# Shaping a helical minibinder against a Bacillota phosphoesterase

A methionine sits near the end of one helix in a phosphoesterase from Bacillota, offering a flexible, oily side chain for a partner to lean on. This protein is our target, and the partner is a 79-residue minibinder. Every structure and every effect on binding described here comes from computation rather than measurement.

Target sequence: MHRIMIVSDTHRKEANLAQALHNEGQIDKLIHLGDFEGEEDVIEAMAGCETIMVPGNNDFSSNMPAEQEITIAGKKILLTHGHYYYVSLDLQTLREECKARDIDIVMFGHTHRPLIQEEKDITFINPGSISYPRQESRKCTYIMMEFEDFEKNCKIDFTIKEI

Starting binder: MSEEERQMIKREIQELKDDIESLEMAMLVLREQVARKLAEPDKSKKKDRLIRKARSFIAKHQVEADEKKAQVEMLENLL

In silico complex, binder last:
Amino acid sequence: MHRIMIVSDTHRKEANLAQALHNEGQIDKLIHLGDFEGEEDVIEAMAGCETIMVPGNNDFSSNMPAEQEITIAGKKILLTHGHYYYVSLDLQTLREECKARDIDIVMFGHTHRPLIQEEKDITFINPGSISYPRQESRKCTYIMMEFEDFEKNCKIDFTIKEI
Amino acid sequence: MSEEERQMIKREIQELKDDIESLEMAMLVLREQVARKLAEPDKSKKKDRLIRKARSFIAKHQVEADEKKAQVEMLENLL
């Protein structure tokens, strides 16, 4: 069983991220979907594992690529903060981009609202904000991604966690 | 001192205390990472570098927390 923590929109407030990492124990990878605002190195050290980050609209000094494509468990995954696709308005532009690139899973942030939305060909994943939630519950959130094999096609389970 | 000045000092004290708590939680997690790596049976230069980096951040966070604790004490003496 492999475990990946997906977080977004920490905005220099890492207390809840630290608590989440403490609660989950060992993880294989951390994915941070943006607005880390200069805290890259300490987030990586706290995670203690491979960390993948894409910059958000507030990450002015980052030299990282704005988007990344990765492959996990036989799935082609797009990582983006989402602000360039107007995800606060709706998902249509992002959906069209994913279809054009044959993306199986898209992970995005920016909205501060958690989402797991499975469509026929695309799964949309948003961990919400670990620091500044905007949904009705007002709870800080992250997503745990669990699967059996990094390289072979297998089932992936996504779970929204609250803190 | 005025009541306004007193409330400003109390607000600053609370902000410093919140910062201290955040630093201490980060140090806890960093110490857990060191302990986890030390418990692993394999040895490698990569593992050693990760441990050293985590210990460096722990030391840096401890210094920052101690400085903020000293600032809290100084401000509390004004009240």
């Amino acid at each position: 069983m492999h475990r990946i923590m997906i977080v977004s929109d920490t905005h220099r407030k890492e207390a809840n991220l630290a608590q989440a990492l403490h609660n989950e124990g060992q993880i294989d990878k951390l994915i941070h979907l943006g607005d880390f605002e200069g805290e890259e190195d300490v987030i990586e050290a706290m995670a203690g594992c491979e960390t993948i980050m894409v910059p958000g609209n507030n990450d002015f000094s980052s030299n990282m690529p704005a988007e990344q494509e990765i492959t996990i468990a036989g799935k082609k995954i797009l990582l983006t903060h989402g602000h360039y696709y107007y995800v606060s308005l709706d998902l249509q532009t992002l959906r069209e981009e994913c279809k054009a690139r044959d993306i199986d899973i898209v992970m995005f942030g920016h909205t501060h609202r958690p989402l797991i939305q499975e469509e026929k060909d695309i799964t949309f994943i948003n961990p919400g904000s670990i620091s500044y939630p905007r949904q009705e519950s007002r709870k800080c959130t992250y997503i745990m991604m669990e699967f059996e094999d990094f390289e072979k096609n297998c089932k992936i389970d996504f779970t929204i966690k609250e803190i | 001192m005025s009541e306004e000045e007193r409330q400003m000092i109390k607000r600053e004290i609370q902000e410093l205390k919140d910062d201290i708590e955040s630093l201490e939680m980060a140090m806890l997690v960093l110490r857990e990472q060191v302990a986890r790596k030390l418990a692993e049976p394999d040895k490698s230069k990569k593992k050693d570098r990760l441990i050293r980096k985590a210990r460096s951040f722990i030391a840096k966070h401890q210094v920052e927390a101690d400085e903020k604790k000293a600032q809290v004490e100084m401000l509390e003496n004004l009240l």

At the start, the binder's first helix sets Val29 and Leu30 against that methionine, target Met46, and Met25 against target Gln19 and His22. Its second helix rests Phe57 on target Asp41 and Val42.

Each round compares one binder mutation with the reference, the best design so far. A mutation is carried forward only if it ranks better.

## Along the first helix

Round 1: what does asparagine in place of Arg36 do?

Result: The variant ranks level with the reference. Arginine only grazes target Gln26, so there seems little to lose when the shorter asparagine finds no lasting partner. Elsewhere, binder Arg49 gains contact with target Asp41.

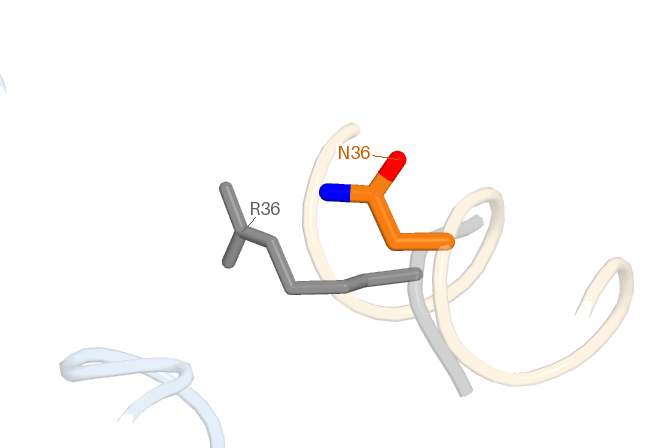
Asparagine (orange) in place of Arg36 (gray), with the old binder overlaid on the new pose and no target residue (blue in other close-ups) near enough to draw. Dashes in these pictures mark polar contacts in a single prediction; the text counts only contacts that most of the models share.

Round 2: how does asparagine in place of Val29 fare?

Result: The ranking hardly moves. Asparagine keeps valine's contact with target Met46 and adds a hydrogen bond to its backbone, which may offset the cost of burying a polar group.

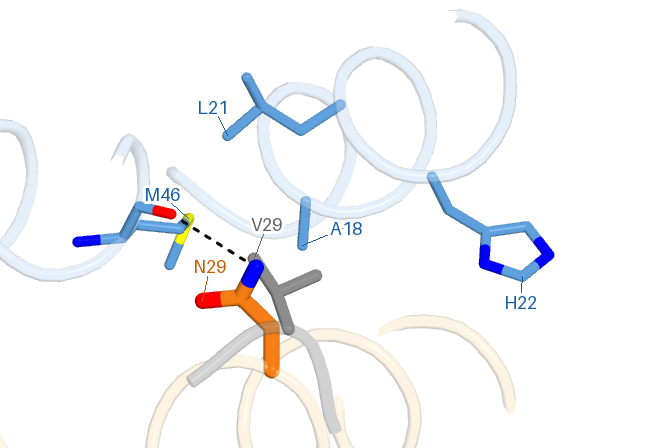
Asparagine in place of Val29, with target Ala18, Leu21, His22 and Met46.

Round 3: what about arginine in place of Ser22?

Result: It performs much like the reference. Serine brushes target Ala15, and arginine, for all its length, only skims Ala15 and Asn16. Binder Arg49 again meets target Asp41.

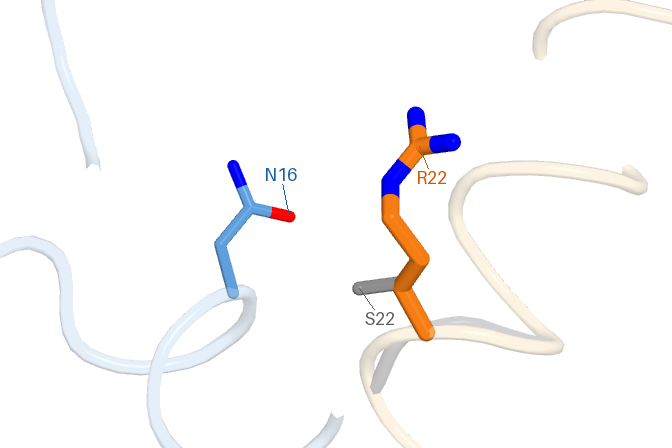
Arginine in place of Ser22 near target Asn16, with the old binder overlaid on the new pose.

Round 4: what follows from leucine in place of Glu32?

Result: The two designs rank alike. Glutamate has no stable target contact in this reference, and leucine makes only a glancing one with target His22.

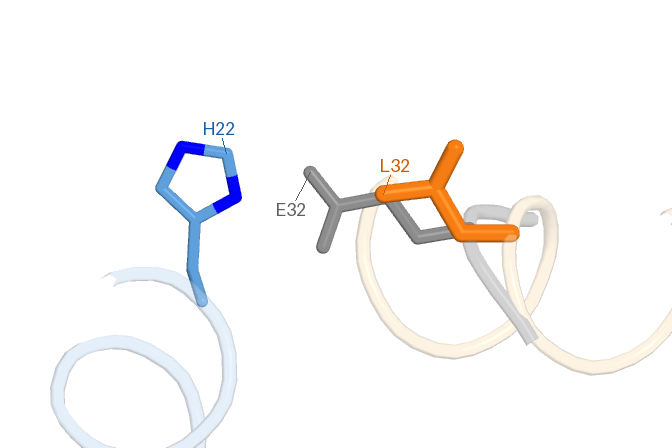
Leucine in place of Glu32, beside target His22.

Round 5: how does isoleucine in place of Gln33 compare?

Result: It ranks worse. Glutamine hydrogen-bonds to the backbone of target Met46 and Ala47 and rests against Gly48. Isoleucine's side chain cannot form those bonds, which may matter here, but the variant has no reliable modelled placement to inspect.

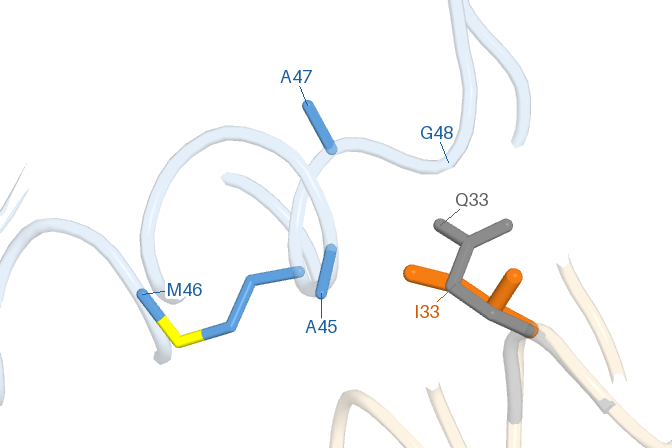
Isoleucine in place of Gln33, overlaid on the earlier design's pose, with target Ala45, Met46, Ala47 and Gly48.

## Facing target Ala15 and Ala18

Round 6: what happens with tryptophan in place of Ser22?

Result: The ranking is essentially unchanged. The large ring settles against target Ala15, which serine scarcely reaches, so extra contact alone appears insufficient here.

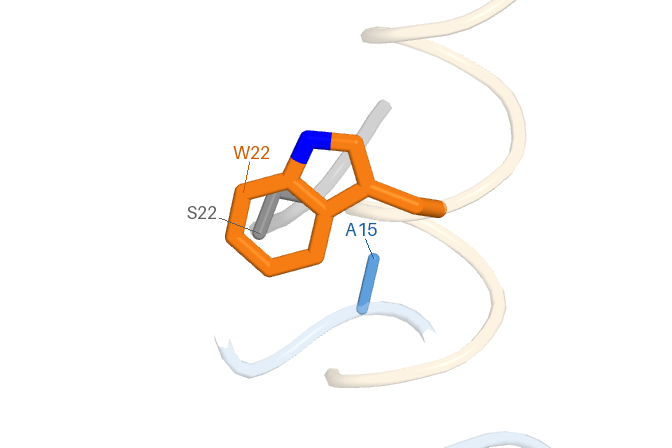
Tryptophan in place of Ser22, beside target Ala15.

Round 7: and aspartate in place of Ser22?

Result: This variant outperforms the reference in silico, and Asp22 is carried forward. Aspartate firms up serine's faint contact with target Ala15, but so does tryptophan. Its negative charge may be the difference, although the contacts do not establish that.

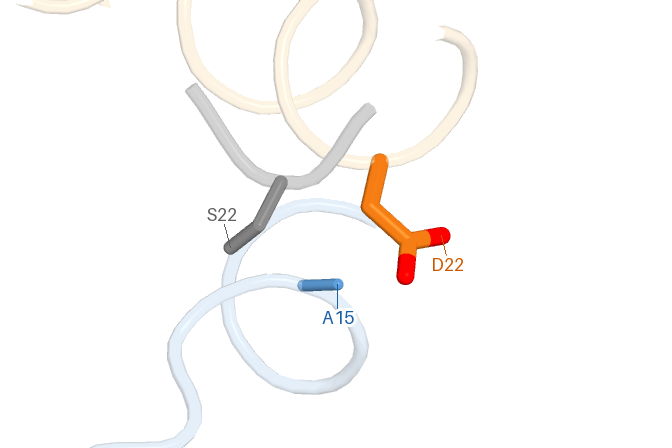
Aspartate in place of Ser22, beside target Ala15.

Round 8: where does methionine in place of Val29 rank?

Result: It ranks far worse. In the current reference, valine nestles among target Ala18, Leu21, His22 and Met46, whereas the methionine variant cannot be placed with confidence. Since the compact asparagine was tolerated earlier, a longer side chain probably overfills this space.

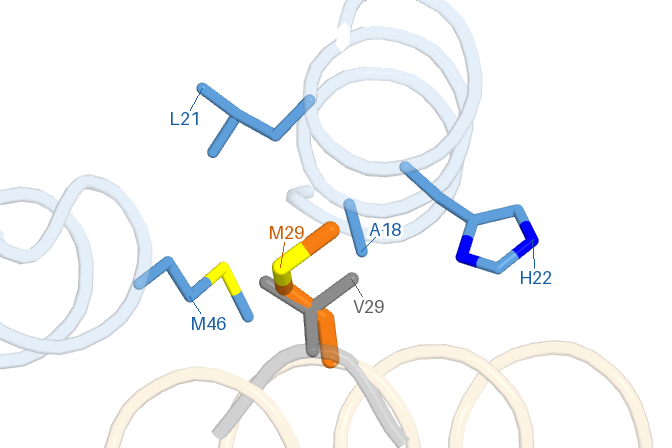
Methionine in place of Val29, with target Ala18, Leu21, His22 and Met46.

Round 9: what comes of glycine in place of Ala26?

Result: The design ranks better and becomes the reference. Alanine lightly touches target Glu14, Ala18 and Met46, and glycine keeps only the faint contacts with Ala18 and Met46. This does not explain the gain, especially as glycine usually destabilizes helices.

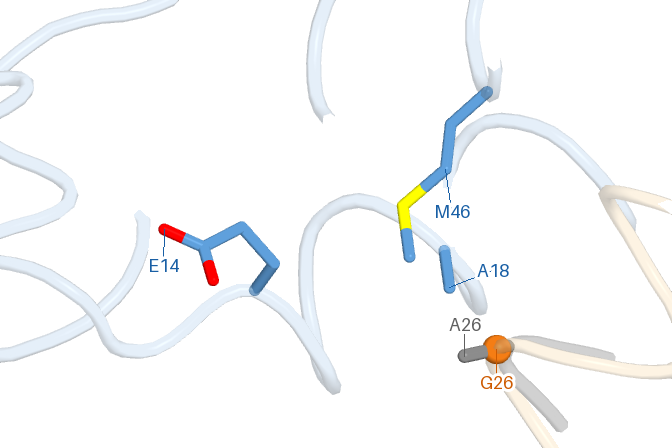
Glycine in place of Ala26, with target Glu14, Ala18 and Met46.

## Beside target His22

Round 10: what is the effect of aspartate in place of Glu32?

Result: The mutation underperforms in silico. In this reference, Glu32 hydrogen-bonds to target His22. Aspartate has the same charge but is one carbon shorter and only grazes the histidine, suggesting that reach matters.

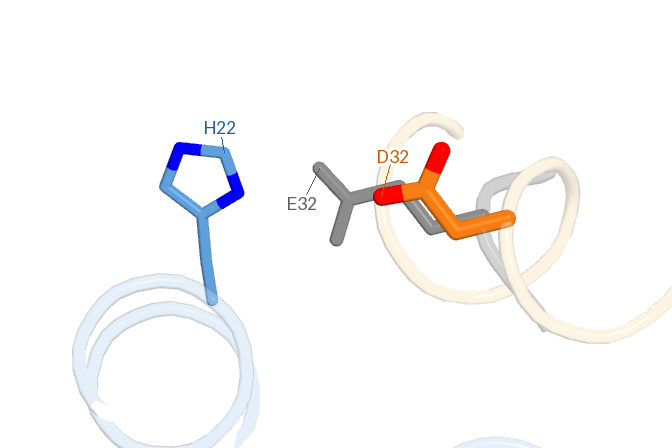
Aspartate in place of Glu32, beside target His22.

Round 11: how about isoleucine in place of Glu32?

Result: It ranks far worse than the reference. The hydrogen bond to target His22 gives way to a slight touch, and binder Leu28 loses its contact with that histidine too. These combined losses may explain the drop. Leucine, also nonpolar, was tolerated in round 4, when there was no such bond to lose.

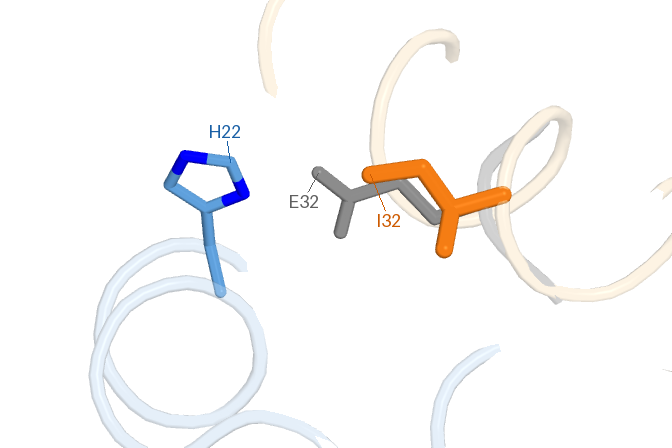
Isoleucine in place of Glu32, beside target His22.

## The middle of the binding face

Round 12: what does isoleucine in place of Gly26 do?

Result: It outperforms the reference in silico, so Ile26 is kept alongside Asp22. Glycine only brushes target Ala18 and Met46, while isoleucine lies against Glu14, Ala15 and Met46. Added nonpolar packing plausibly helps, though glycine's advantage over alanine rules out a simple trend with size.

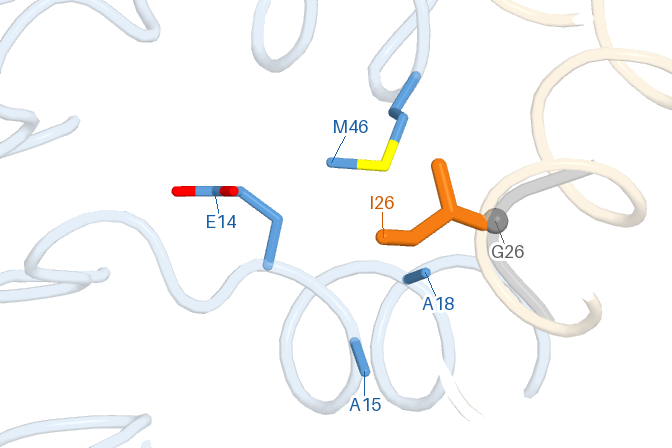
Isoleucine in place of Gly26, with target Glu14, Ala15, Ala18 and Met46.

Round 13: how does tyrosine in place of Met25 fare?

Result: The variant ranks worse. Methionine stretches across target Ala18, Gln19 and His22, and tyrosine keeps Gln19 and His22 but loses Ala18. A rigid ring may follow this surface less closely than a flexible chain.

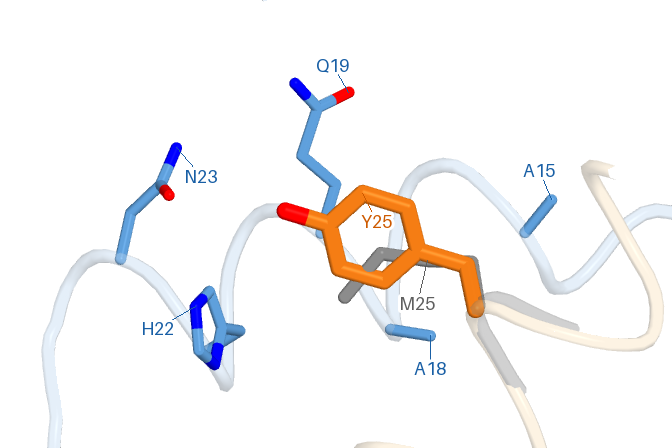
Tyrosine in place of Met25, with target Ala15, Ala18, Gln19, His22 and Asn23.

## The loops at target Gln26 and Gly48

Round 14: what happens with lysine in place of Arg36?

Result: It holds about even with the reference. Arginine now hydrogen-bonds to target Gln26, while lysine keeps the positive charge but hardly reaches that residue. The bond appears to contribute little.

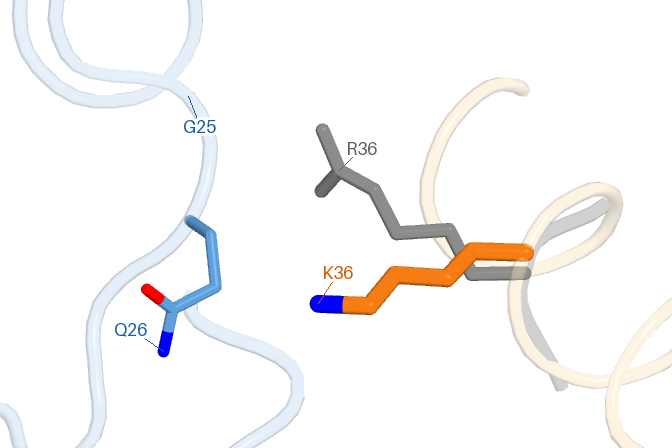
Lysine in place of Arg36, with target Gly25 and Gln26.

Round 15: how does isoleucine in place of Gln33 compare in the current reference?

Result: This time the ranking stays about the same, and Gln33 remains. Isoleucine loses the backbone bonds to target Met46 and Ala47 but still sits against Met46 and Gly48. Meanwhile, binder Asp22 gains a salt bridge to target Lys13, and binder Arg36 and Leu50 settle against target Gln26 and Gly48, respectively. These contacts, or the support of Asp22 and Ile26, may cushion a mutation that was costly in round 5.

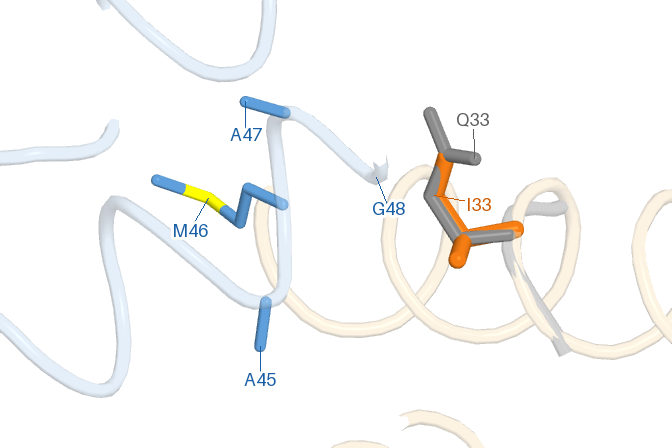
Isoleucine in place of Gln33, with target Ala45, Met46, Ala47 and Gly48.

## Along the second helix

Round 16: what follows from methionine in place of Lys53?

Result: Neither design clearly outranks the other. Lysine's salt bridge to target Asp41 is traded for packing against Asp41 and Ala45. Binder Arg49 gains a salt bridge to target Glu44, while binder Leu50 and Lys37 pack against target Glu44 and Gly48, respectively. The gains and the loss may roughly cancel.

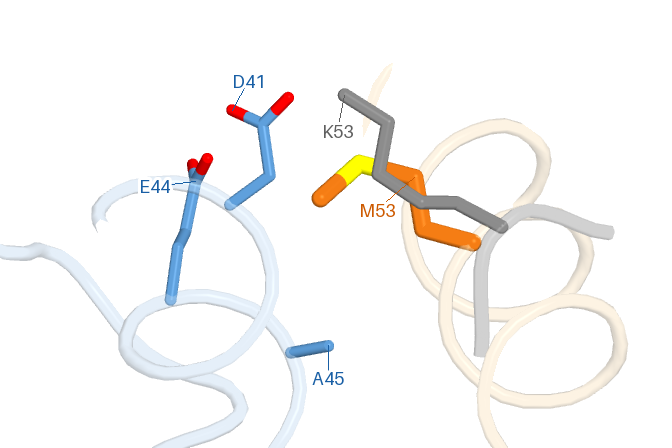
Methionine in place of Lys53, with target Asp41, Glu44 and Ala45.

## The whole interface

The best design overall comes from round 12, with aspartate in place of Ser22 and isoleucine in place of Ala26. It ranks far better than the start, and its interface is predicted with confidence.

Final binder: MSEEERQMIKREIQELKDDIEDLEMIMLVLREQVARKLAEPDKSKKKDRLIRKARSFIAKHQVEADEKKAQVEMLENLL

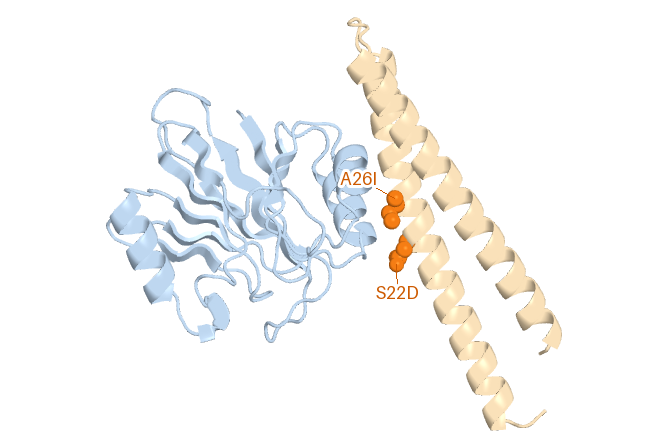
The final complex, with the target pale blue, the binder pale orange and the changed side chains, Asp22 and Ile26, as orange spheres.

The predictions favor a closely fitted nonpolar center around target Met46: isoleucine at binder position 26 and a compact residue such as valine at 29, with flexible Met25 lying across target Ala18, Gln19 and His22. Binder Leu30 and Phe57 extend this surface, though neither is varied here.

Around that center, they favor aspartate at binder position 22 and a glutamate at 32 that can reach target His22. Glutamine at 33, bonded to the target backbone, is the safer choice, although its importance depends on the rest of the binder. Positions 36 and 53 tolerate the replacements tried. For predicted binding, the things to avoid are a long side chain like methionine at 29, a tyrosine ring at 25, and a shorter or nonpolar residue at 32 once the bond to target His22 has formed.